# Designing a minibinder against a winged helix protein

The target is a winged helix DNA-binding domain-containing protein from Actinomycetes: MSGRSVQLDGHLGRVLILLRHFGSTGETPLEGLTKLAKLDFLMRYPAFTDRLLAELGADWELGTEPTESEQLAVESRMVRYKYGPWDDRYYPVLGSLAGLGLITVTKKGRALVMNLTVSGAAVAADLANHEDWSQVDLRASFLHRHFDVTGSRLKKLIYTKLPEVVDRPIRTTI

The starting binder, 74 residues long: MSSALLATLREKIEELDDKYIEDGEEFVDEIHAAQDLADDEDADDETEAAAEKLADRIDDFLQSFVDEFREILR

The binder's two helices lie across a mixed site. Helix 1 runs past the target's R4, P92 and an aromatic loop bearing Y83 and W86. Helix 2 follows the target helix from Y91 to L100 and a hairpin carrying K107, R110 and L112.

All structures and effects on binding here are computational predictions, not measurements. Each candidate is compared with the parent sequence, the best design up to that point. Substitutions always belong to the binder.

## 1. D17Y and R70H

Q: What happens with D17Y in helix 1 and R70H in helix 2?

A: The candidate ranks worse. Binder Y17 keeps aspartate's contact with target P92, reaches L8 and hydrogen-bonds to S96. Binder H70, shorter than arginine, still bonds to the target backbone at G99 but no longer at A98. That loss may outweigh the gains, though either substitution could be responsible.

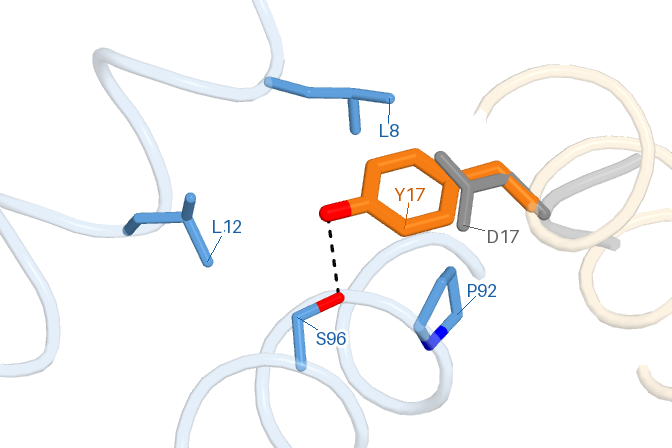
D17Y near target L8, P92 and S96, with the old side chain gray, the new one orange and target residues blue. Dashes in these pictures mark polar contacts in a single prediction; the discussion ignores those that don't recur across predictions.

## 2. A38D

Q: How does A38D, late in helix 1, fare?

A: Predicted affinity falls sharply, and the binder cannot be placed reliably. The parent's A38 rests against target R110. An acid beside arginine sounds attractive, but this spot may be too tight for a larger group that needs to stay solvated.

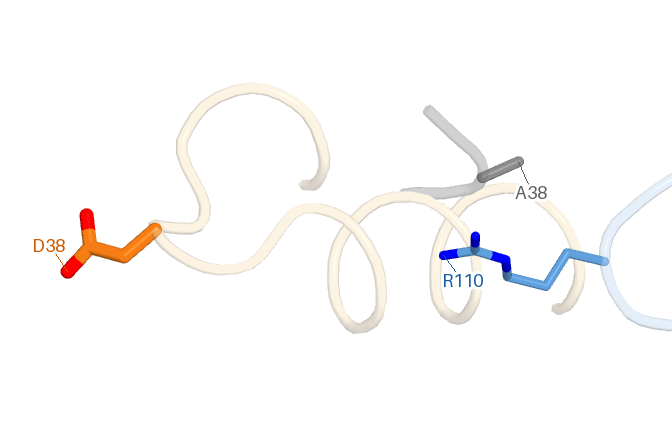
A38D superimposed on the parent's pose, beside target R110.

## 3. I21F

Q: What does I21F do in the middle of helix 1?

A: It is predicted to impair binding greatly. Binder I21 nestles against target D88, R89 and P92, whereas phenylalanine finds no lasting partner. New contacts from binder D36 and L62 do not compensate. The rigid ring probably fits poorly where a compact, branched side chain sat.

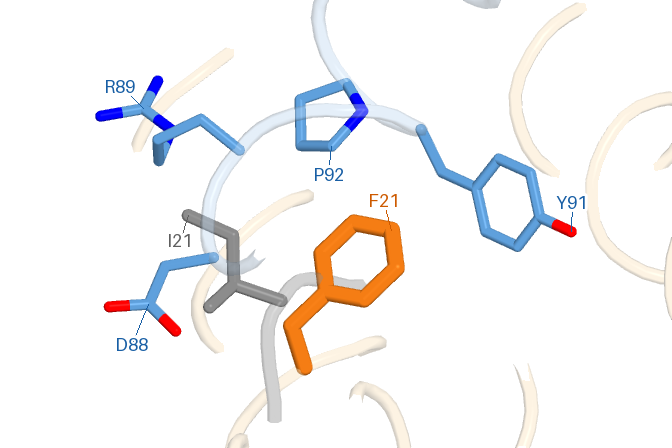
I21F with target D88, R89, Y91 and P92.

## 4. F65W

Q: What follows from F65W in helix 2?

A: The candidate ranks far worse, with no dependable binding geometry. Binder F65 lies over target P92, G95 and S96, where glycine lets a ring approach the helix backbone closely. Tryptophan's double ring is plausibly too broad for that space.

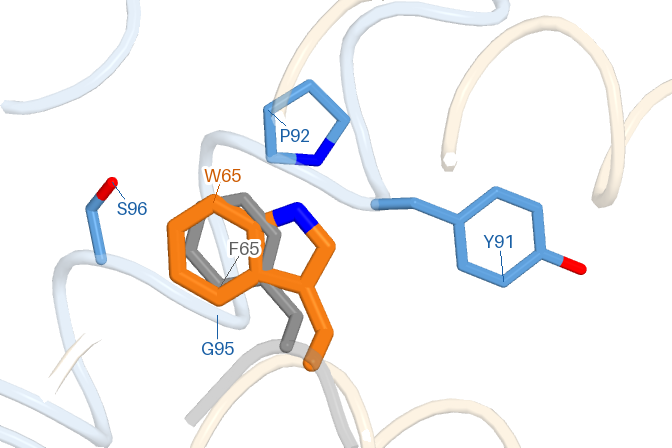
F65W with target Y91, P92, G95 and S96.

## 5. E14Q and F65Y

Q: What about E14Q in helix 1 together with F65Y in helix 2?

A: Predicted affinity rises, and this becomes the parent sequence. Binder Y65 preserves the ring's contact with target P92 and G95 while adding a hydrogen bond to S96. Binder Q14 only grazes target S5, to which glutamate had hydrogen-bonded. The new hydroxyl is a tempting explanation, but neither substitution is tested alone.

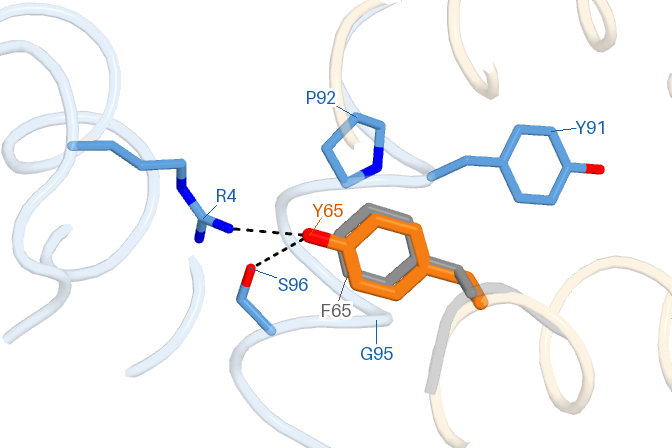
F65Y with target R4, P92, G95 and S96.

## 6. H32F

Q: How does H32F in helix 1 change the prediction?

A: It is predicted to improve binding and is carried forward. Histidine touched target T34, Y81, Y83 and W86; phenylalanine settles against T34, Y83 and G84. A less polar ring may suit this aromatic loop better. Salt bridges also appear from binder E25 to target R171 and binder D36 to target K155, so part of the benefit could be indirect.

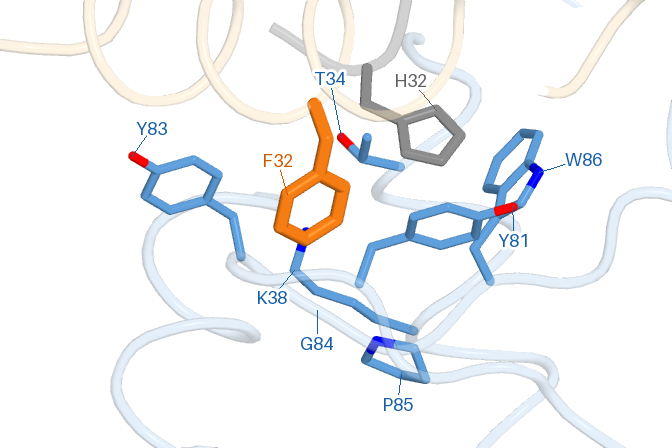
H32F among target T34, Y81, Y83, G84 and W86.

## 7. F32L, Y65F and R70Q

Q: What comes of combining F32L in helix 1 with Y65F and R70Q in helix 2?

A: The candidate ranks worse. Binder L32 meets target W86 but gives up T34, Y83 and G84. Binder F65 cannot hydrogen-bond to target S96, and binder Q70 keeps the backbone bond to target G99 while losing A98. Each substitution removes something, so the cost cannot be assigned to one.

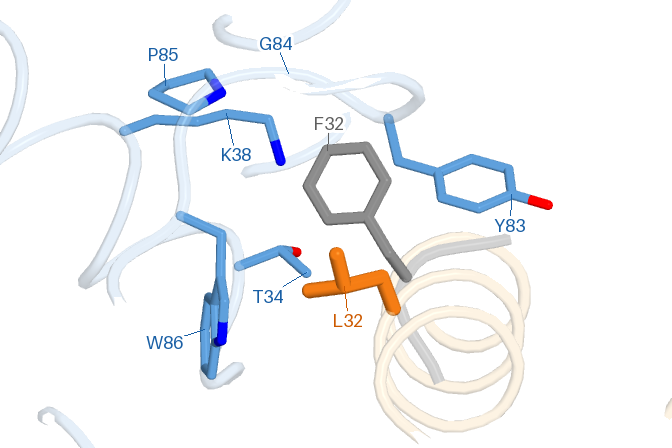
F32L with target T34, Y83, G84 and W86.

## 8. A4E, D29E and D56S

Q: Where do A4E and D29E in helix 1, plus D56S in helix 2, lead?

A: The candidate ranks better and becomes the parent sequence. Binder E29 lies against target Y83, which the shorter aspartate only brushed. Binder S56 still touches target K107 but loses the salt bridge, and binder E52 now pairs with that lysine. Binder position 4 stays clear of the target. Longer reach and rearranged charge pairing may both help, but their shares are unknown.

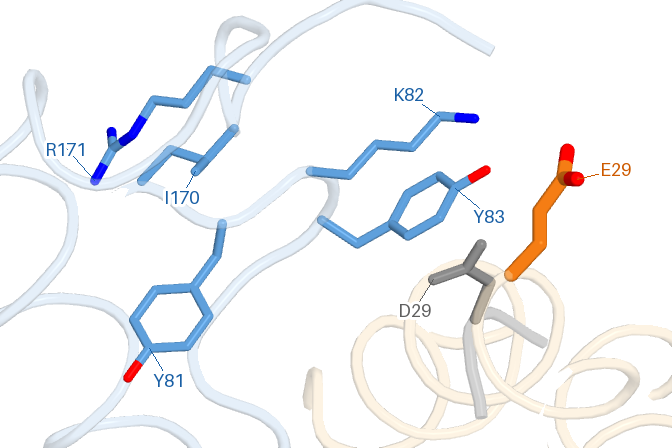
D29E near target Y81, K82, Y83 and R171.

## 9. Q35D and Y65F

Q: What is the effect of Q35D in helix 1 with Y65F in helix 2?

A: Predicted affinity stays about level, and the parent is retained. Binder D35 trades a hydrogen bond to the target's R110 backbone for bonds to T34 and K155 and a salt bridge to K38, which binder D36 loses. Binder F65 stays on target P92, G95 and S96 without the hydrogen bond. Either the changes offset each other or the tyrosine hydroxyl matters little.

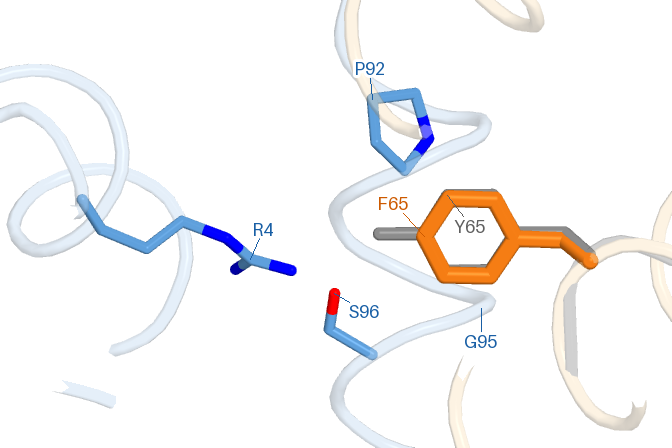
Y65F with target P92, G95 and S96.

## 10. D36H, E52D and D59A

Q: How do D36H in helix 1 and E52D and D59A in helix 2 perform together?

A: They are predicted to impair binding. Binder H36 abandons aspartate's salt bridge to target K38 and contact with K155, turning to Y83. Binder D52 still pairs with target K107 but no longer reaches G109 or R110, and binder A59 scarcely meets target L112. Reduced charge pairing and shorter side chains could both contribute.

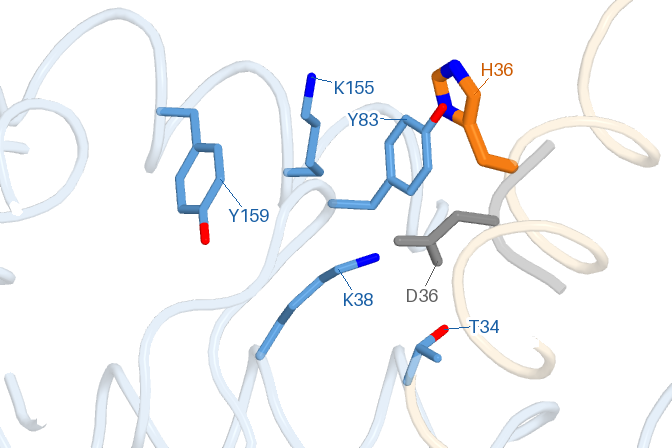
D36H with target K38, Y83 and K155.

## 11. E25H and D39N

Q: What results from E25H and D39N, both in helix 1?

A: Predicted affinity falls. Binder H25 touches target D88 without the charge repulsion glutamate faced. Neutral N39, however, loses the binder's salt bridge from that position to target R110, along with contact to S152. The lost bridge may be worth more than the relieved repulsion, although the pair is not separated.

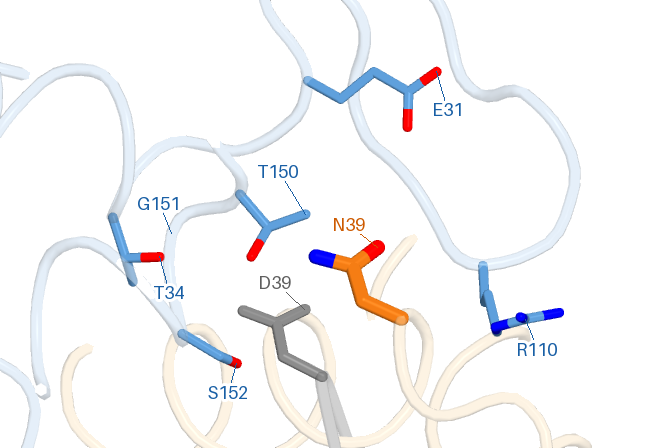
D39N near target E31, R110, T150 and S152.

## 12. V28P, D44T and E48L

Q: What happens with V28P in helix 1, D44T in the connecting loop and E48L in helix 2?

A: The candidate ranks far worse and yields no trustworthy pose. In the parent, V28 sits against target Y83 and W86, E48 pairs with target R110, and D44 has no regular partner on the target. Proline tends to disrupt helices and leucine cannot form a salt bridge, so both are plausible causes.

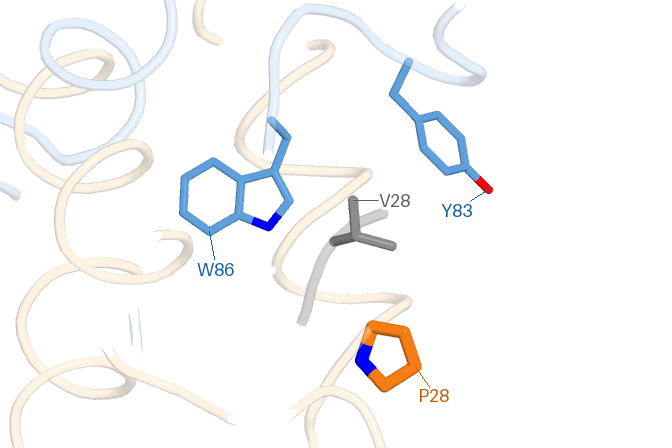
V28P superimposed on the parent's pose, beside target Y83 and W86.

## 13. D17R, Y20K and E52D

Q: How does the binder respond to D17R and Y20K in helix 1 with E52D in helix 2?

A: Predicted affinity falls steeply. Binder R17 keeps target P92 and adds L8, while binder K20 loses tyrosine's faint contact with target Y91. Binder D52 again holds target K107 but lets go of G109 and R110. These modest changes hardly explain so large a drop; added positive charge near the target's arginines is one possibility.

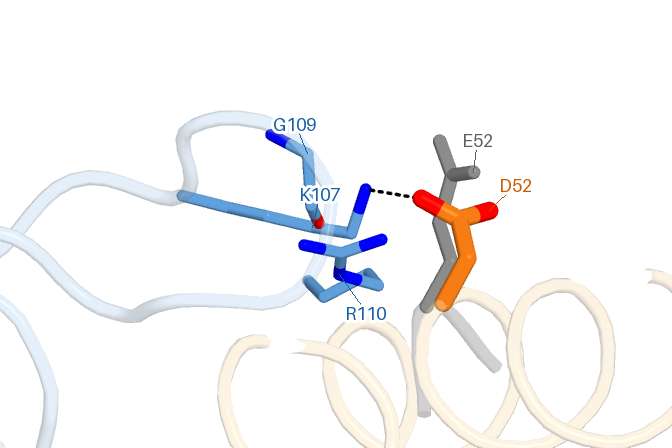
E52D with target K107, G109 and R110.

## 14. I21M and Y65Q

Q: What do I21M in helix 1 and Y65Q in helix 2 bring?

A: They are predicted to impair binding severely, leaving the binder's placement uncertain. The parent's I21 and Y65 both contact target P92. Flexible methionine and polar glutamine probably fail to reproduce the firm nonpolar surface around that proline, though either alone might account for the result.

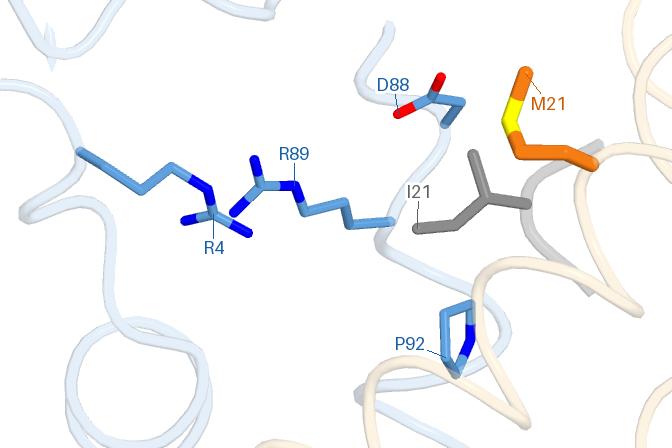
I21M with target R4, D88, R89 and P92.

## 15. F69T

Q: What does F69T do late in helix 2?

A: The candidate ranks far worse. Binder F69 covers target S96, G99 and L100, while threonine maintains no contact with the target. Neighboring binder R70 also loses its hydrogen bond to the target's A98 backbone. This patch appears to need a large hydrophobic side chain to span it.

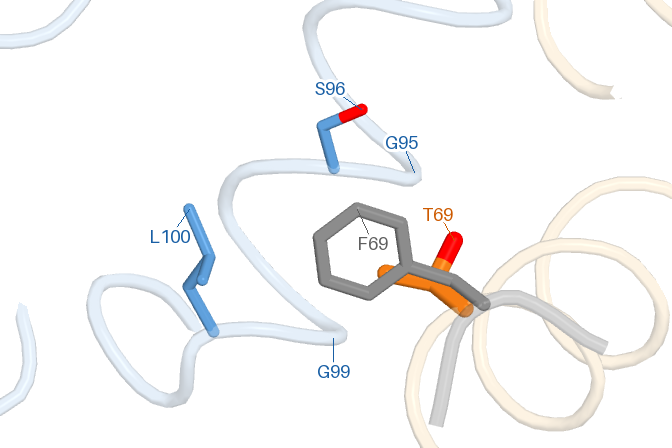
F69T with target G95, S96, G99 and L100.

## 16. F61Y and L62K

Q: How do the adjacent substitutions F61Y and L62K in helix 2 fare?

A: Predicted affinity falls a long way, and no convincing complex emerges. The parent's F61 and L62 both lean on target Y91. Burying a lysine charge there is likely costly, and the added hydroxyl may also lack room or a partner.

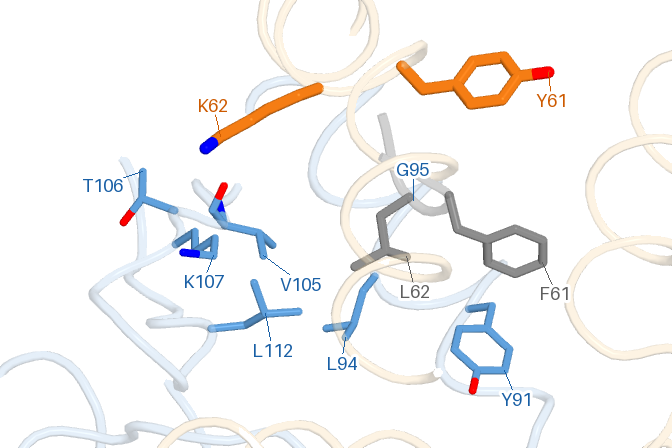
L62K and F61Y superimposed on the parent's pose, near target Y91, L94, V105 and L112.

## 17. I31E and L73Q

Q: What is the outcome of I31E in helix 1 with L73Q at the end of helix 2?

A: The candidate ranks worse. Binder I31 rests on target W86, whereas glutamate merely skims L33 and T34. Binder Q73 loses leucine's marginal contact with target L100. Placing a charge beside the tryptophan seems the likelier cost, but it is not isolated.

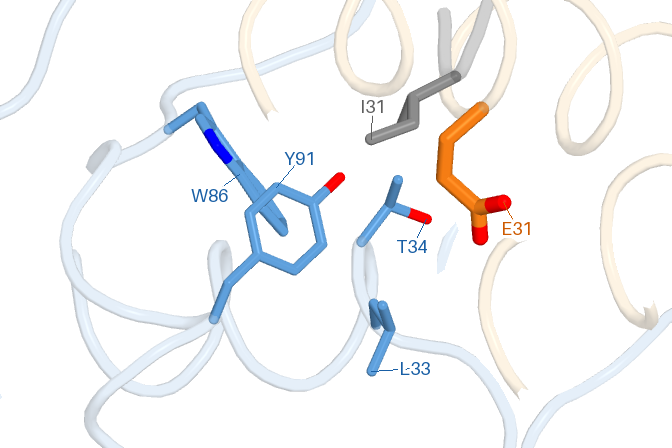
I31E with target L33, T34, W86 and Y91.

## The final design

Candidate 8 is the best overall: MSSELLATLREKIQELDDKYIEDGEEFVEEIFAAQDLADDEDADDETEAAAEKLASRIDDFLQSYVDEFREILR

It carries A4E, E14Q, D29E, H32F, D56S and F65Y, ranks far better than the start and has a confidently predicted interface. In this final model, binder Q14 touches target R4 and does hydrogen-bond to S5.

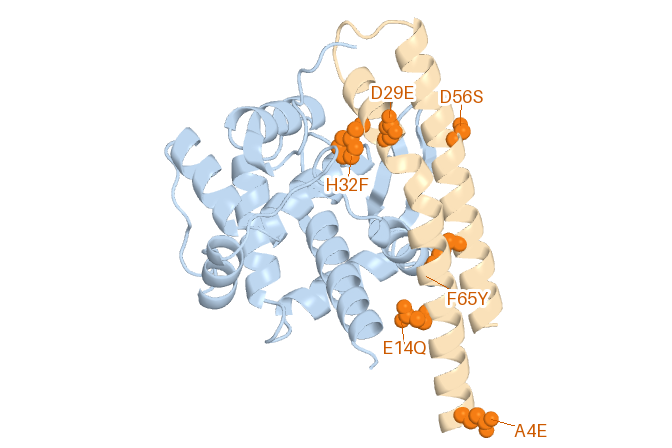
The final complex, with the target pale blue, the binder pale orange and side chains that differ from the start as orange spheres.

## What this target wants

The predictions favor a closely fitted hydrophobic center. Against the target helix from Y91 to L100, that means compact isoleucine at binder position 21, tyrosine or perhaps equally phenylalanine at 65, and a large ring at 69. Against the target's aromatic loop, phenylalanine at binder position 32 is the only gain shown by a lone substitution. Grouped substitutions also suggest keeping binder V28, I31, F61 and L62 nonpolar.

Around that center, the predictions lean toward acids at binder positions 36, 39, 48 and 52, facing target K38, R110 and K107, and toward arginine at 70 to reach the target backbone. This evidence also comes from combinations, and not every acid is needed, since the best design has serine at 56.

The clearest things to avoid in the binder are aspartate in place of small A38, bulkier rings at 21 or 65, and a small polar residue at 69. Proline within helix 1, charges at the hydrophobic positions and added positive charge at 17 and 20 are also suspect.